Target, a DUF397 domain-containing protein from Amycolatopsis: MWDKPGLTWVIGPWDEVTVEETGPDPAFPPVLMISGTSGLLTIRPPSTPSTWMTRVRFLHQLRDGADELAALLAKRAAE

Starting minibinder: HPKLKEVEVKLTVSKKQKKAAVLIRQGKKTRAQTVKIKDGIAIIKFEFDLNLPFAFVAIFFPDDSSLIIKVPKKDLN

The two are predicted to dock like this:
């Protein structure tokens, strides 16, 4: 994991998060896409179905993390 | 009114790749297609909206590798 490059996405006012299906081919699962005015980020499960349950767990962790950050930002903005 | 021009992106990829999934994002629109790969060449054709400054083309392979290409309007003929 330490050999992966670092990535920082600074959230812009028009950024969107979508789930995109790539078609009926089972080799290509859906993709979480983060779209900005000058950048694009995809987060996707591996194509191997046996991996998908652990990746569902990760996606739930991502959801919970985003909720926590949003709550912290809202609290600080109200101060 | 949208001004559309068909464009072609041609990529050299591993000869082991036989197919790819493609997501094309322009403005707030995303389109999906699947392409077949022959002899390590992927050809992606899509309609470019000339009212927008660029399109993103995200390409996914069955071995979980991928790449993202930014296609600027200025590179079109």
């Amino acid at each position: 994991m330490w050999d992966k490059p670092g990535l920082t996405w600074v959230i812009g006012p028009w950024d969107e998060v979508t789930v995109e299906e790539t078609g009926p081919d089972p080799a290509f699962p859906p993709v979480l896409m983060i779209s900005g005015t000058s950048g694009l980020l995809t987060i996707r499960p591996p194509s191997t179905p046996s991996t998908w349950m652990t990746r569902v767990r990760f996606l739930h962790q991502l959801r919970d993390g985003a909720d926590e950050l949003a709550a912290l930002l809202a609290k600080r903005a109200a101060e | 009114h949208p001004k559309l021009k068909e464009v072609e992106v041609k990529l050299t990829v591993s000869k082991k790749q036989k197919k790819a999934a493609v997501l094309i994002r322009q403005g707030k629109k995303t389109r999906a297609q699947t392409v077949k790969i022959k002899d390590g060449i992927a050809i992606i054709k899509f309609e470019f909206d000339l009212n927008l400054p660029f399109a993103f083309v995200a390409i996914f392979f069955p071995d979980d590798s991928s790449l993202i290409i930014k296609v600027p309007k200025k590179d079109l003929n």

The target site combines hydrophobic strand residues (Val31, Met33, Leu40) with acidic Glu16 and Glu20. One loop presents Asp25 and Phe28, another Arg44 and Ser47. All structures and outcomes here are computed predictions, not measurements. Each design mutates the parent sequence, the best binder so far.

What do Lys45Arg and Pro53Asp do to the starting binder?

Result: Computed binding is about the same, and the parent sequence stays. Neither position makes steady contact with the target, before or after.

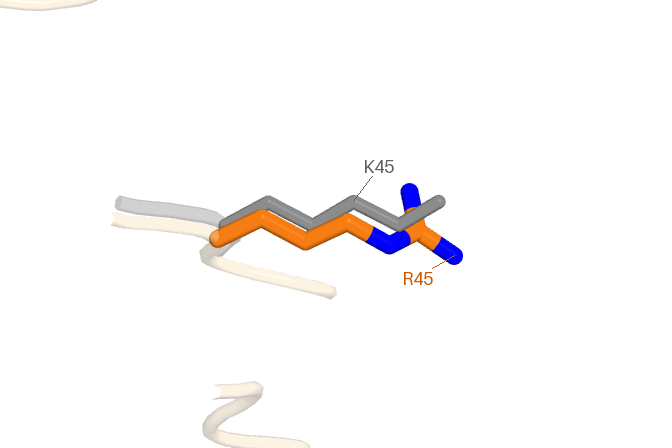
Lys45Arg is shown with the old side chain gray and the new orange; target residues, blue elsewhere, are too distant to draw. Here and below, any dashes link polar atoms that lie close in one sampled model; a bond that most other predictions lack is treated as absent in the text.

How does a design with Thr34Tyr and Phe56Tyr fare?

Result: Computed binding goes up, and both mutations are kept. Thr34 only grazes target Thr22, whereas Tyr34 lies against target residues Thr22 through Asp25 and Phe28, hydrogen-bonding to Asp25's backbone. Tyr56 retains packing against target Gly39 and Leu40 and adds hydrogen bonds to the Gly36 and Gly39 backbone. Either tyrosine could account for the gain.

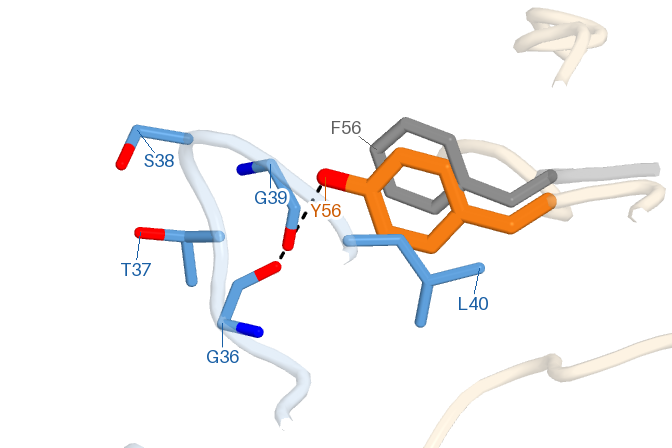
Phe56Tyr is shown beside target residues Gly36 through Leu40.

What follows from Arg25Tyr with Ser65Ala?

Result: Computed binding goes down. Binder Tyr25 still contacts target Met33 and Ser35, but loses arginine's salt bridges to Glu16 and Glu20, suggesting that this patch prefers a positive partner. Ala65 also lacks serine's backbone hydrogen bond to target Arg44.

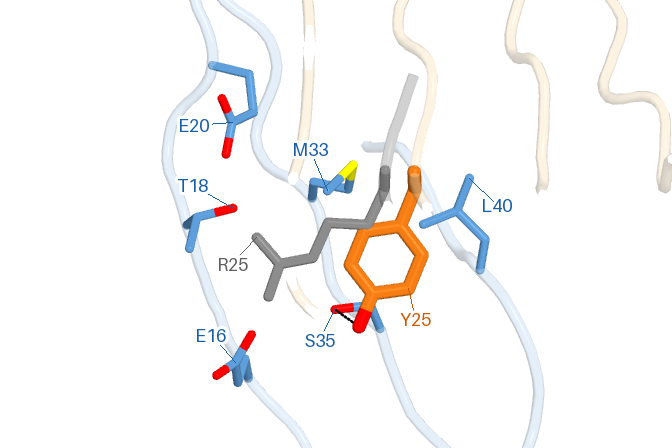
Arg25Tyr appears with target Glu16, Glu20, Met33 and Ser35.

What happens with Leu23Ala and Tyr34Phe?

Result: Computed binding falls sharply. Leu23 rests on target Glu20, Thr22 and Val31, while the short alanine only skims Met33. Without the hydroxyl, binder Phe34 loses the hydrogen bond to target Asp25 and retains only Phe28 packing. Both losses may contribute.

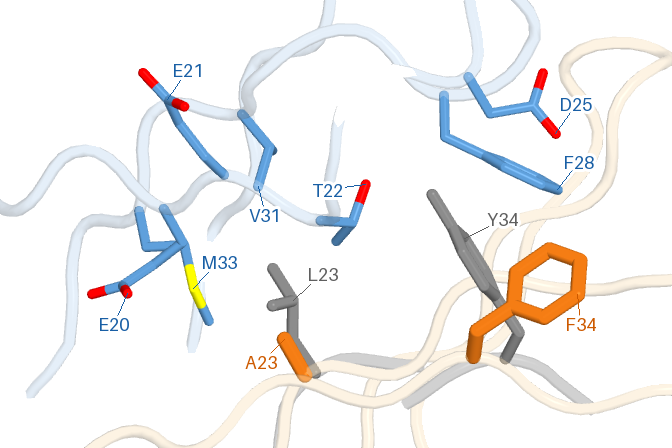
Tyr34Phe and Leu23Ala are drawn with target Thr22, Asp25, Phe28 and Val31.

What is the effect of Tyr34Glu and Phe60Leu?

Result: The pair lowers computed binding. Glu34 keeps a hydrogen bond to the backbone of target Asp25, but gives up the ring's packing and brings like charges together. Phe60 covers target Val31, Thr42 and Arg44; the smaller leucine reaches only Arg44.

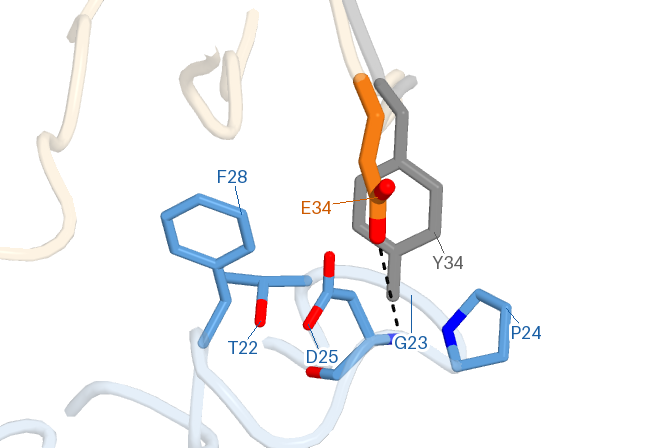
Tyr34Glu is shown near target Thr22, Asp25 and Phe28.

How do Phe54Tyr and Pro72Glu compare with the parent sequence?

Result: Computed binding holds roughly level, so neither is kept. Binder position 54 loosens its contact with target Thr37, and position 72 remains off the interface. Binder Tyr56 loses both hydrogen bonds to the target backbone, suggesting that they contribute little.

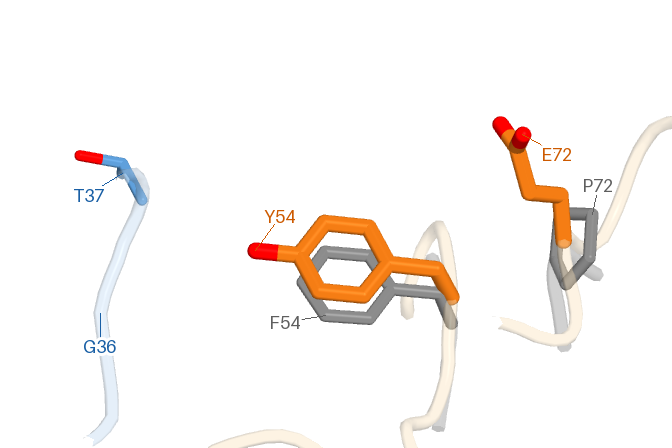
Phe54Tyr and Pro72Glu appear with target Gly36 and Thr37.

What about Pro62Asp and Asp64Gly, in a binder loop?

Result: Computed binding drops. Pro62 sits against target Phe28 and makes a backbone hydrogen bond to Ser47, while binder Asp64 forms a salt bridge with target Arg44 and contacts Pro46 and Ser47. The replacements make only glancing contact, and glycine may also loosen the loop.

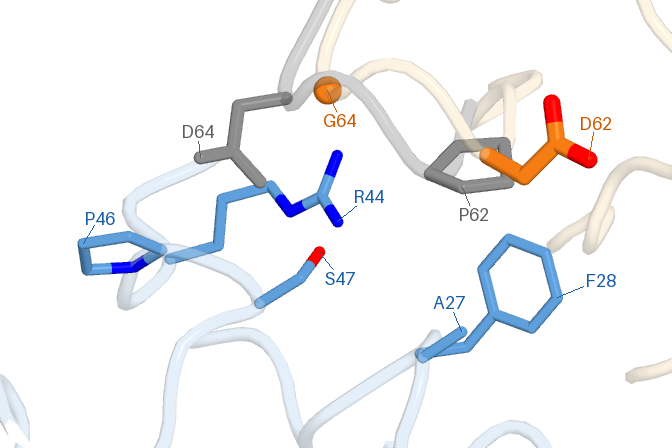
Asp64Gly and Pro62Asp are shown with target Phe28, Arg44, Pro46 and Ser47.

What do Lys19Arg and Leu23Met do?

Result: They raise computed binding and enter the parent sequence. Arg19 preserves lysine's salt bridge to target Asp25 and its packing against Phe28. Longer and more flexible than leucine, binder Met23 keeps target Glu20 and Val31 while trading Thr22 for Glu21 and Met33. That reach may help, though neither mutation is tested alone.

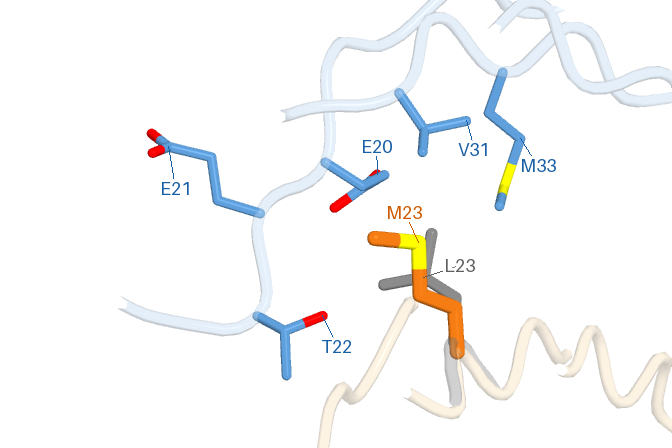
Leu23Met is drawn among target Glu20, Glu21, Thr22, Val31 and Met33.

How does Ala21Val with Met23Ala fare?

Result: Computed binding goes far down. Binder Val21 touches target Thr22 and Phe28 just as alanine does, but Ala23 surrenders nearly all of methionine's packing. Both designs with Ala23 suffer, suggesting that this position needs a sizeable hydrophobic side chain.

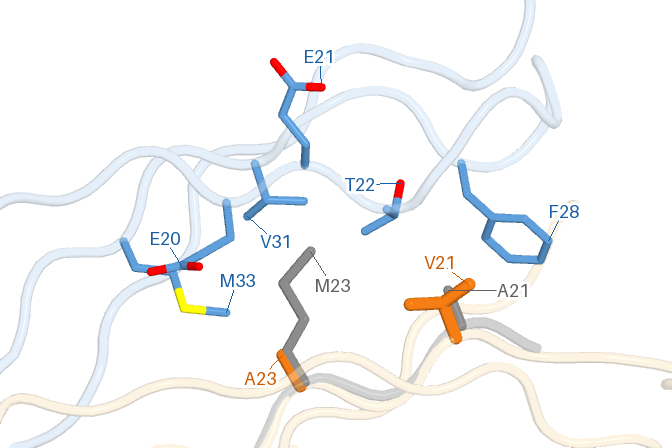
Met23Ala and Ala21Val appear with target Thr22, Phe28, Val31 and Met33.

What follows from Arg19Glu and Ala20Asp?

Result: Computed binding plunges. The binder cannot be placed reliably on the target, so its new contacts are unknown. Repulsion is plausible, since two acids arrive where Arg19 pairs with target Asp25 in the parent sequence.

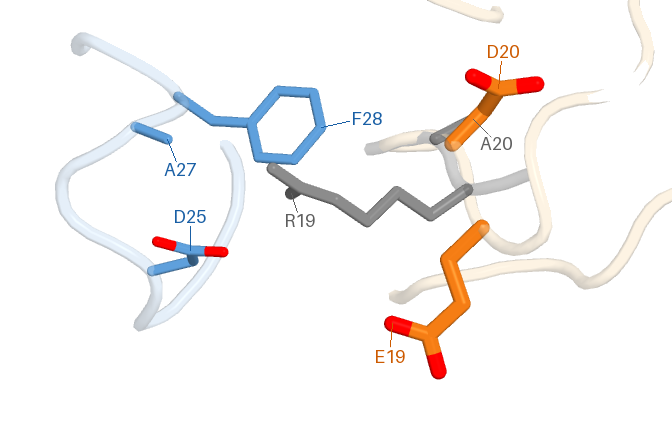
Arg19Glu and Ala20Asp are shown with target Asp25, Ala27 and Phe28.

What happens with Ala20Leu and Asp64Met?

Result: This design has lower computed binding. Binder position 20 only brushes target Phe28 either way. Met64 lies against target Pro46 and Ser47 but cannot reproduce aspartate's salt bridge to Arg44, a likely cost.

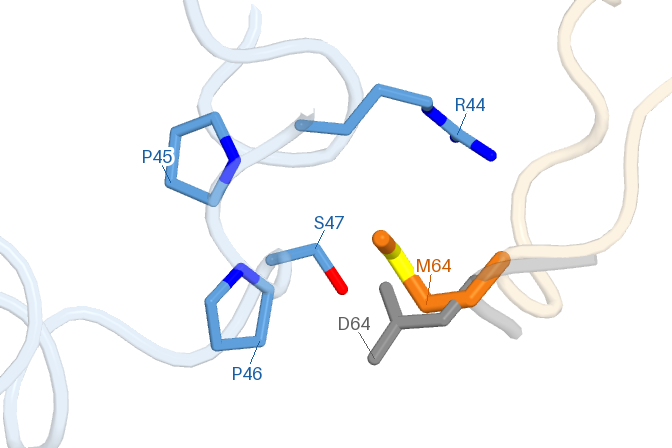
Asp64Met is drawn beside target residues Arg44 through Ser47.

What is the effect of Arg19His with Pro62Ile?

Result: Computed binding drops steeply. His19, shorter and mostly neutral, still meets target Phe28 but loses the Asp25 salt bridge. Binder Ile62 keeps the backbone hydrogen bond to target Ser47 while shifting from Phe28 to Ala27. Either change could be responsible.

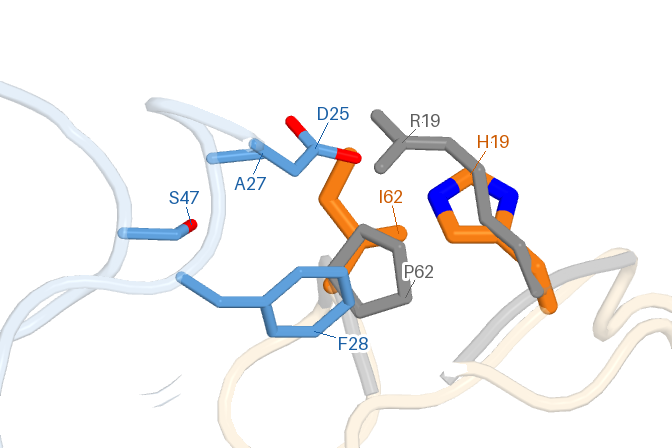
Pro62Ile and Arg19His appear with target Asp25, Ala27, Phe28 and Ser47.

What about Thr30His and Phe60Asp?

Result: There is a large fall in computed binding. Asp60 gains a salt bridge to target Arg44 but abandons Val31 and Thr42. Binder His30 keeps the hydrogen bond to target Glu20 and loses Met33. The new charge pair apparently cannot replace the lost packing.

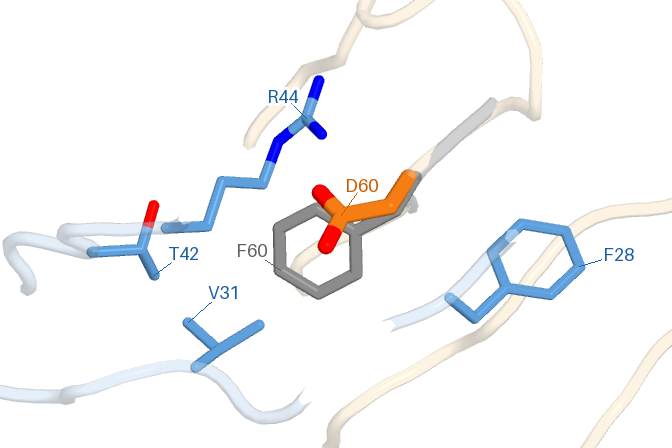
Phe60Asp is shown with target Phe28, Val31, Thr42 and Arg44.

How does a design with Asp64Glu and Ser66Asp fare?

Result: Computed binding rises, making this the parent sequence. The salt bridge to target Arg44 passes from binder position 64 to Asp66, where serine has no steady contact. Glu64 still holds target Pro46 and the Ser47 backbone, and binder Phe60 and Pro62 gain packing against target Phe28 and Ala27, respectively. Position 66 may offer an acid a better approach to Arg44.

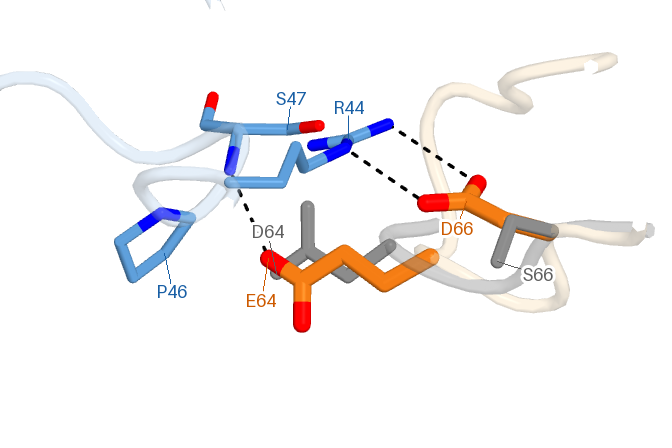
Asp64Glu and Ser66Asp are drawn with target Arg44, Pro46 and Ser47.

What do Gln33Tyr and Phe60Glu do?

Result: They send computed binding far down. Binder position 33 scarcely reaches target Thr22 in either form. Glu60 retains contact with target Arg44 but loses Phe28, Val31 and Thr42, again suggesting that this surface prefers an aromatic ring.

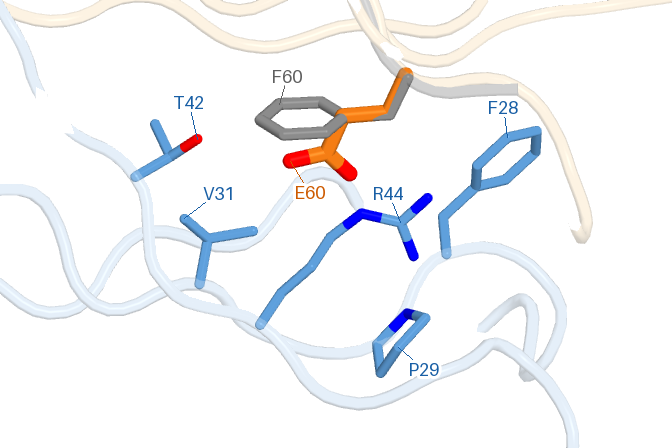
Phe60Glu appears with target Phe28, Val31, Thr42 and Arg44.

What follows from Ala32Leu and Asp66Ile?

Result: Computed binding is much lower. Ile66 exchanges the salt bridge to target Arg44 for packing against Thr42. Binder Leu32 contacts target Thr22 as alanine does, but its bulk may disturb neighbors, since binder Ala21 and Met23 each lose a contact.

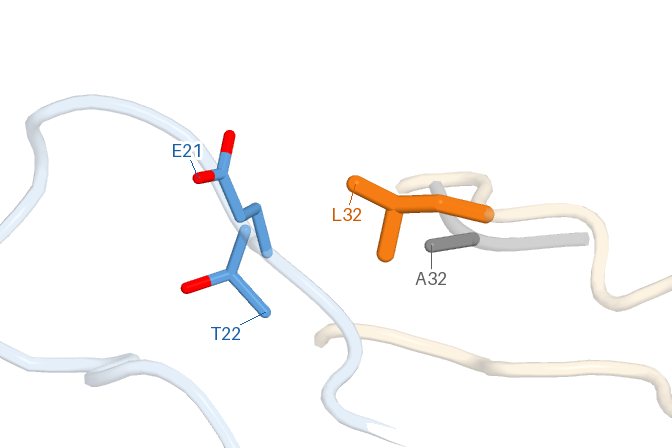
Ala32Leu is shown beside target Glu21 and Thr22.

What happens with Arg19Lys and Asp66Ala?

Result: Computed binding goes down sharply. Lys19 keeps arginine's contacts with target Asp25 and Phe28, whereas binder Ala66 loses the salt bridge to target Arg44. The missing acid seems the likelier cause, although the two mutations are not separated.

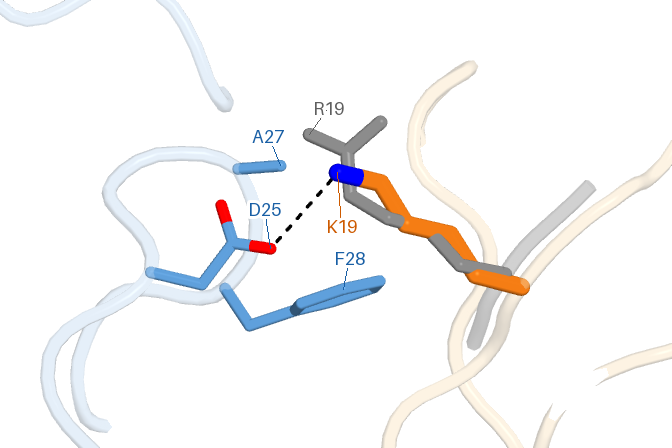
Arg19Lys is drawn with target Asp25, Ala27 and Phe28.

The best design carries Lys19Arg, Leu23Met, Thr34Tyr, Phe56Tyr, Asp64Glu and Ser66Asp. Its interface is confidently predicted, and its computed binding is far above that of the starting binder.

Final sequence: HPKLKEVEVKLTVSKKQKRAAVMIRQGKKTRAQYVKIKDGIAIIKFEFDLNLPFAYVAIFFPDESDLIIKVPKKDLN

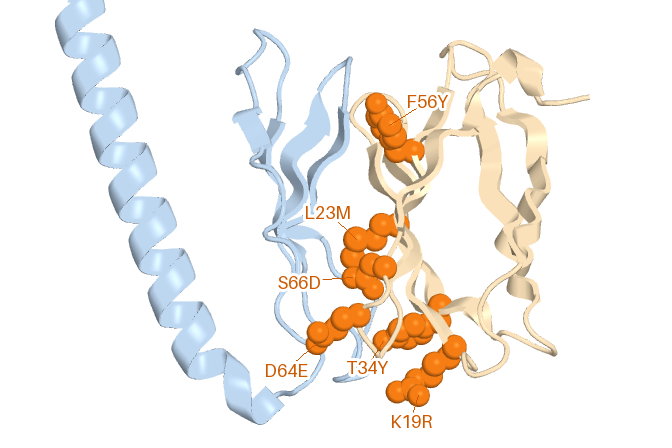
The final complex shows the target in pale blue, the binder in pale orange and the mutated side chains as orange spheres.

Against this target, the predictions favor broad packing from three binder positions: methionine at 23 over target Val31 and Met33, tyrosine at 34 along the target loop from Thr22 to Phe28, and phenylalanine at 60 across target Phe28, Val31 and Thr42. Around these they favor complementary charges: a positive side chain at 19 for target Asp25, arginine at 25 for target Glu16, and aspartate at 66 for target Arg44, supported by binder Pro62 and Glu64.

Because the mutations come in pairs, these individual preferences are inferences. The predictions argue against shrinking position 23, removing the rings at 34 or 60, placing acids near target Asp25, and leaving target Arg44 without an acidic partner in the binder loop.